Substitutions in a nanobody modelled against a DtxR-type domain protein

The target was an HTH dtxR-type domain-containing protein from Bacillota, possibly a single domain of it: MIDNESGEDYLEAILRLSARQQDVHSVEVARELNVSKPAVTKAMRILTAKGYVNIIDNHIHLTESGVAYAEQIFEKHKVLTAFLVRLGVDKATAEADACRMEHLISRETYEAIKKFNVQA

The starting binder was a 119-residue nanobody (VHH): EVQLLESGGGLVQPGGSLRLSCAASGRTDSIYIMAWFRQAPGKERELVSEIDYRGSTYYADSVKGRFTISRDNSKNTLYLQMNSLKPEDTAVYYCNAFLLRSGSPYQYWGQGTLVTVSS

The site lay on target helices and combined nonpolar residues (L15, A19, F74) with charged ones (E12, R16, R20, E32, E71, K78). All structures and binding effects below were computed, and none was measured. Numbering runs sequentially along each chain rather than by an antibody scheme. Each candidate was built on and compared with the reference, the best design up to that point.

The first candidate was E50S. Binder E50, in CDR2, lay against target R20 and formed a salt bridge with it, but also sat near the like-charged target E32. With this substitution, predicted binding stayed about level, and the reference was kept. Serine only grazed R20, so losing the bridge may have been offset by relief from repulsion.

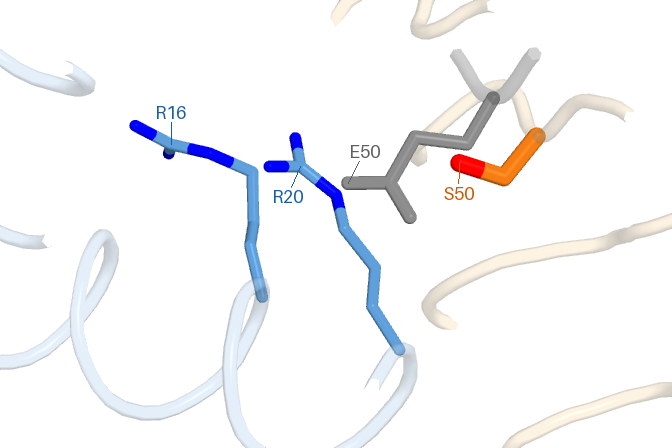
E50S near target R16 and R20, with the old side chain gray, the new one orange and target residues blue. Dashes in these pictures mark polar contacts in a single prediction; the discussion ignores those that don't recur across predictions.

Y53V replaced a CDR2 tyrosine that hydrogen-bonded to target E12 and rested on target F74 and H77. The variant was predicted to bind far less tightly than the reference. It had no reliable docked position, probably because valine offers neither the reach of the ring nor its hydroxyl.

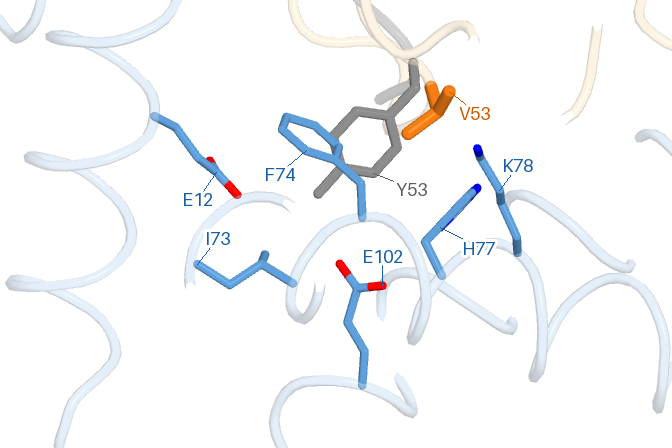
Y53V with target E12, F74 and H77.

E50W returned to the glutamate paired with target R20. The computed verdict was strongly detrimental. The complex could not be modelled with confidence, and since serine had been tolerated, the bulk of tryptophan was a likelier cause than the missing charge.

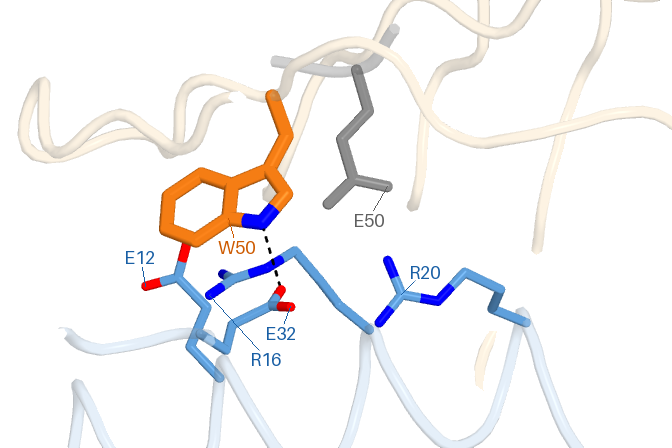
E50W with target R16, R20 and E32.

S30L/Y53V changed a CDR1 serine that brushed target F74, along with the tyrosine contacting target E12, F74 and H77. The predicted interaction was greatly weakened. Again no dependable pose emerged. Y53V alone had done the same, so leucine provided no evident rescue.

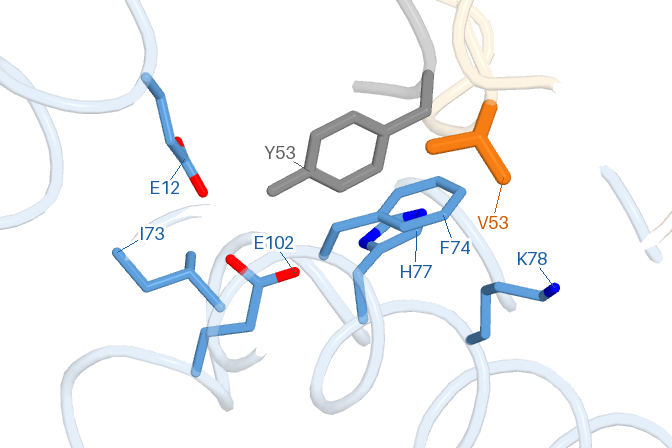
Y53V, from S30L/Y53V, with target E12, F74 and H77.

L100G/Q107T altered CDR3, where L100 lay against target L15, A70 and E71 and Q107 scarcely reached target A19. Binding was strongly disfavoured in the prediction, and the binder's placement became uncertain. Glycine would remove a nonpolar contact and loosen the loop, although neither substitution was tested alone.

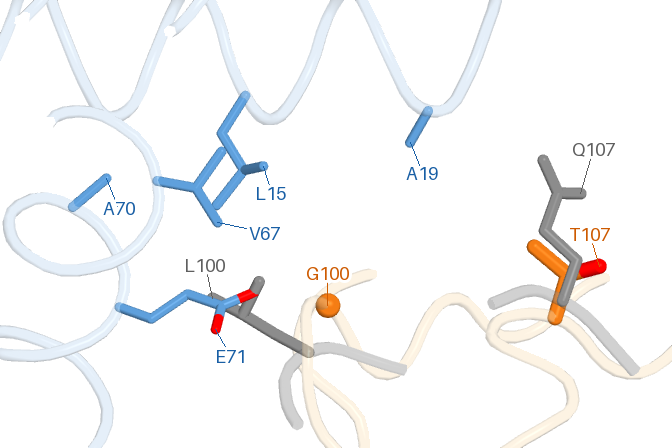
L100G/Q107T with target L15, A19, A70 and E71.

R101Y replaced a CDR3 arginine in marginal contact with target E71. Predicted binding went up, and this candidate became the reference. Tyrosine was equally peripheral. Elsewhere, binder Y32 gained a hydrogen bond to target E12, but that bond had also appeared with E50S without net benefit, so the contacts did not readily explain the gain.

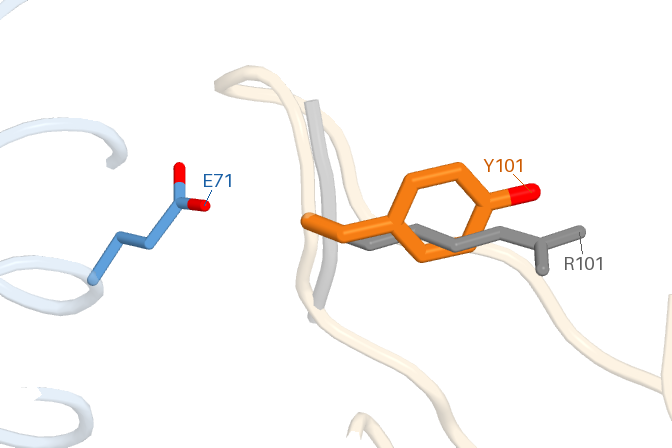
R101Y beside target E71.

Y32F, made on this R101Y reference, removed the hydroxyl of a CDR1 tyrosine that bonded to target E12 and lay against target L15 and F74. The modelled complex was far weaker than the reference. Phenylalanine kept the nonpolar contacts but could not bond to E12, and the backbone of binder D29 lost its hydrogen bond to target K78. The hydroxyl may have helped to position the loop.

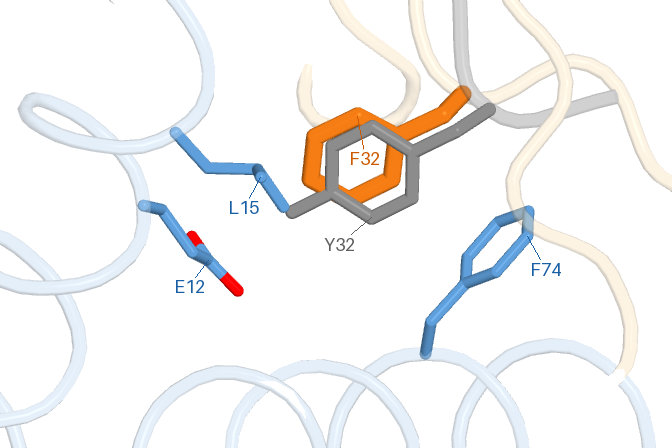
Y32F with target E12, L15 and F74.

Y32N put a small amide in place of the same tyrosine, next to target E12, L15 and F74. The change was predicted to be highly detrimental. Of those partners, asparagine retained only F74, and binder R54 lost its salt bridge to E12. Polarity without the reach of the ring was apparently insufficient.

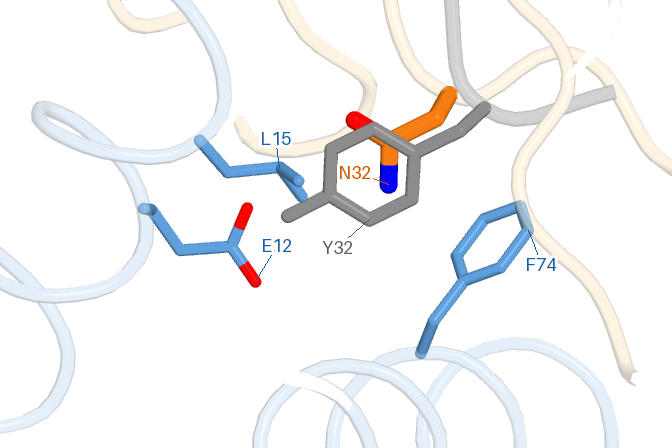
Y32N with target E12, L15 and F74.

Y32F/Y58F removed the hydroxyls from Y32, the partner of target E12, and from CDR2 Y58, which rested on target R20. The computed interaction was weakened. Both rings stayed against the target, but the hydrogen bond from position 32 was absent. The contacts did not show why the loss was milder than with Y32F alone.

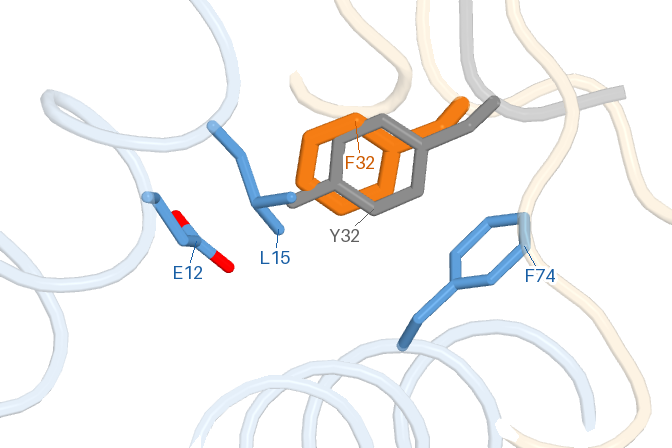
Y32F, from Y32F/Y58F, with target E12, L15 and F74.

Y32G/Y53T replaced both tyrosines that bonded to target E12 and lay on target F74. Interaction was predicted to be heavily disfavoured. No trustworthy arrangement was found, consistent with the removal of much aromatic surface from one patch.

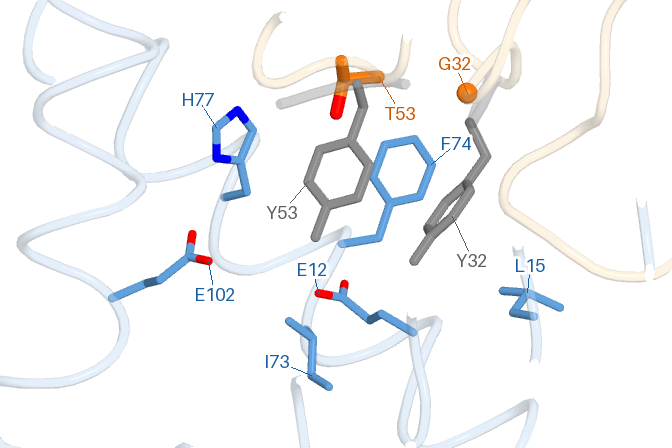
Y32G/Y53T laid onto the reference pose, with target E12, L15, F74 and H77.

L100F enlarged the CDR3 leucine, which in this reference contacted target A70, E71 and F74. Predicted binding fell sharply. Phenylalanine also reached target L15 and V67, but the backbones of binder S102 and D29 lost their hydrogen bonds to target E71 and K78, respectively. The ring probably displaced the binder enough to outweigh its added contact.

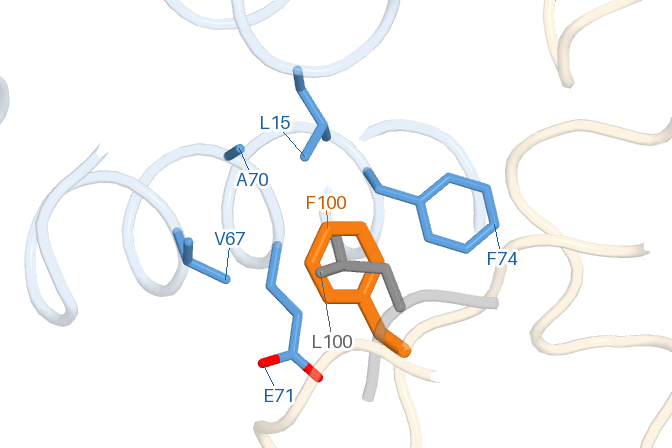
L100F with target L15, V67, A70, E71 and F74.

S30D/E50V changed the serine at the edge of target F74 and the glutamate bridging to target R20. This variant was expected to bind less tightly than the reference. Binder D30 formed a salt bridge with target K78, but V50 made no lasting contact, and binder Y32 and Y53 both lost their hydrogen bonds to target E12. The new charge pair apparently did not compensate.

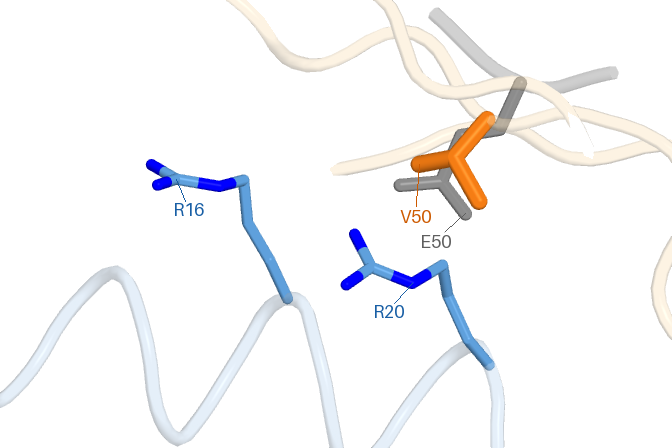
E50V, from S30D/E50V, with target R16 and R20.

Y58S shortened the side chain that rested on target R20. The modelled effect was detrimental. Serine merely skimmed target R16, and although binder F37 now met R20, binder E50 sat near the like-charged target E32 and binder Y32 lost its bond to target E12. A longer side chain at 58 may have helped to seat the binder.

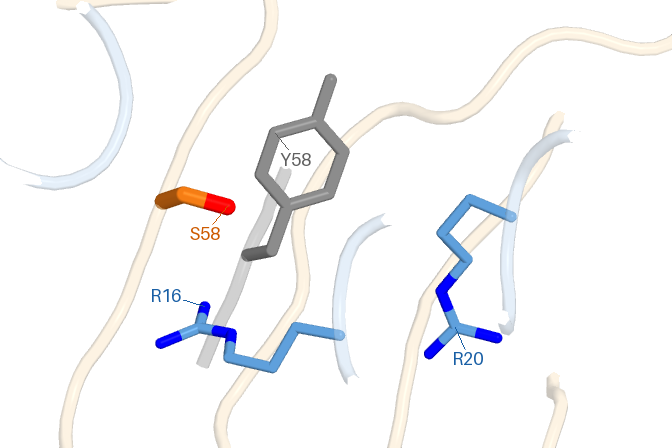
Y58S with target R16 and R20.

Y32H/E50T altered the tyrosine contacting target E12, L15 and F74 and the glutamate paired with target R20. The predicted interaction was much weakened. Histidine reproduced the tyrosine's contacts, and threonine touched R20 without a salt bridge, while binder R54 switched from target E12 to target D9. Either substitution could have been responsible, but a ring and a hydrogen bond at 32 did not guarantee a good outcome.

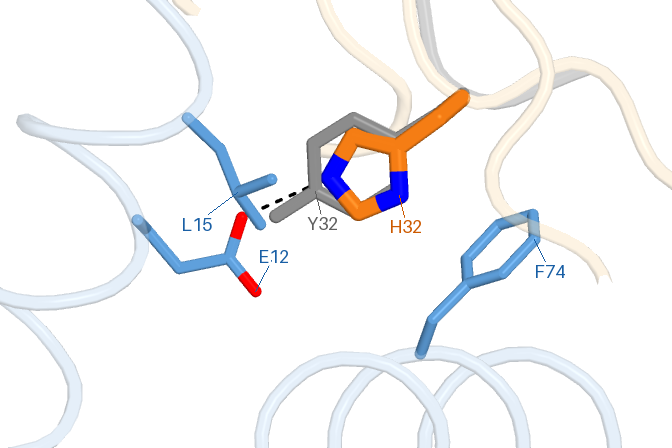
Y32H, from Y32H/E50T, with target E12, L15 and F74.

Y53W/F98S enlarged the ring lying on target E12, F74 and H77 and removed a CDR3 ring that covered target L15 and A19. Computed binding was strongly disfavoured, and the variant could not be placed reliably. Crowding at 53, lost nonpolar contact at 98, or both could account for this.

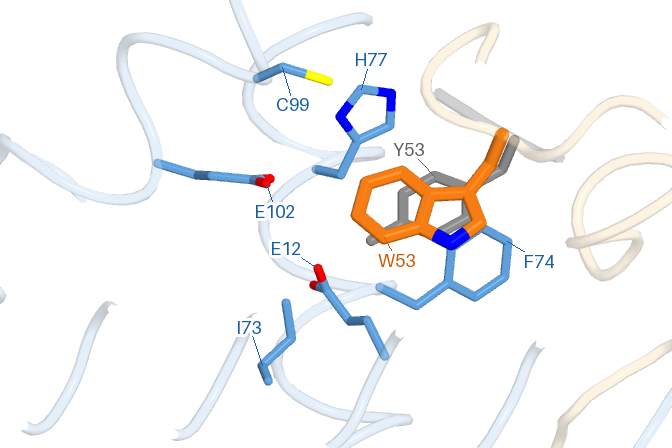
Y53W, from Y53W/F98S, with target E12, F74 and H77.

Y58K/Q107N replaced the tyrosine on target R20 and the glutamine at the fringe of target A19. Predicted binding rose, and the candidate became the reference, with R101Y retained. Binder K58 formed a salt bridge with target E32, and binder N107 hydrogen-bonded to R20 and the backbone of A19. R20 also gained contact with binder F37 and a hydrogen bond to binder N96, while losing its packing against binder L47 and E50. Better polar pairing around R20 and E32 was the likely reason, though the credit could not be divided between the substitutions.

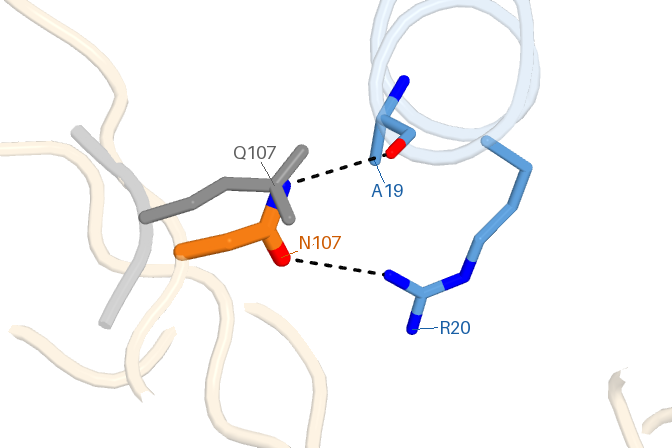
Q107N, from Y58K/Q107N, with target A19 and R20.

K58S/Y101K changed the lysine bridging to target E32 and the tyrosine just touching target E71. The complex was predicted to be far less tight than the reference. S58 had no stable partner, and K101 remained peripheral despite its opposite charge to E71. Binder Y32 also lost its bond to target E12. Losing the E32 bridge plausibly contributed, as may the return to a basic residue at 101.

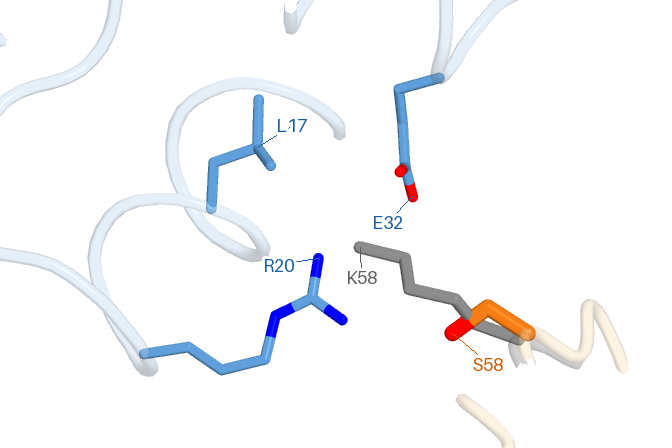
K58S, from K58S/Y101K, with target L17, R20 and E32.

The best design overall carried Y58K/R101Y/Q107N. It had a confidently modelled interface and was predicted to bind far better than the starting nanobody.

Its sequence was: EVQLLESGGGLVQPGGSLRLSCAASGRTDSIYIMAWFRQAPGKERELVSEIDYRGSTKYADSVKGRFTISRDNSKNTLYLQMNSLKPEDTAVYYCNAFLLYSGSPYNYWGQGTLVTVSS

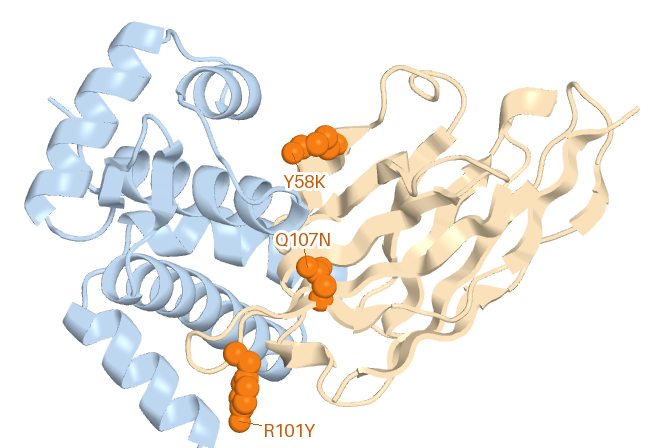
The final complex, with the target pale blue, the binder pale orange and side chains that differ from the start shown as orange spheres.

The predictions favoured tyrosines at binder positions 32 and 53, with rings against target F74 and hydroxyls directed at target E12. Every candidate that changed either one fared worse. They also favoured leucine at 100, against target L15, E71 and F74, in a CDR3 whose backbone bonded to E71. Binder F98 covered target L15 and A19, while binder D52 and R54 formed salt bridges with target R16 and E12, respectively, although none of these binder residues was changed alone.

Around target R20 and E32, the preferred combination was lysine at binder position 58 and asparagine at 107, with glutamate retained at 50, where serine had been tolerated in the starting design. Tyrosine was preferred to arginine at 101 for reasons that remained unclear. The predictions argued against tryptophan at 50, serine at 58, phenylalanine at 100, and added contacts that came at the expense of existing hydrogen bonds to target E12, E71 or K78.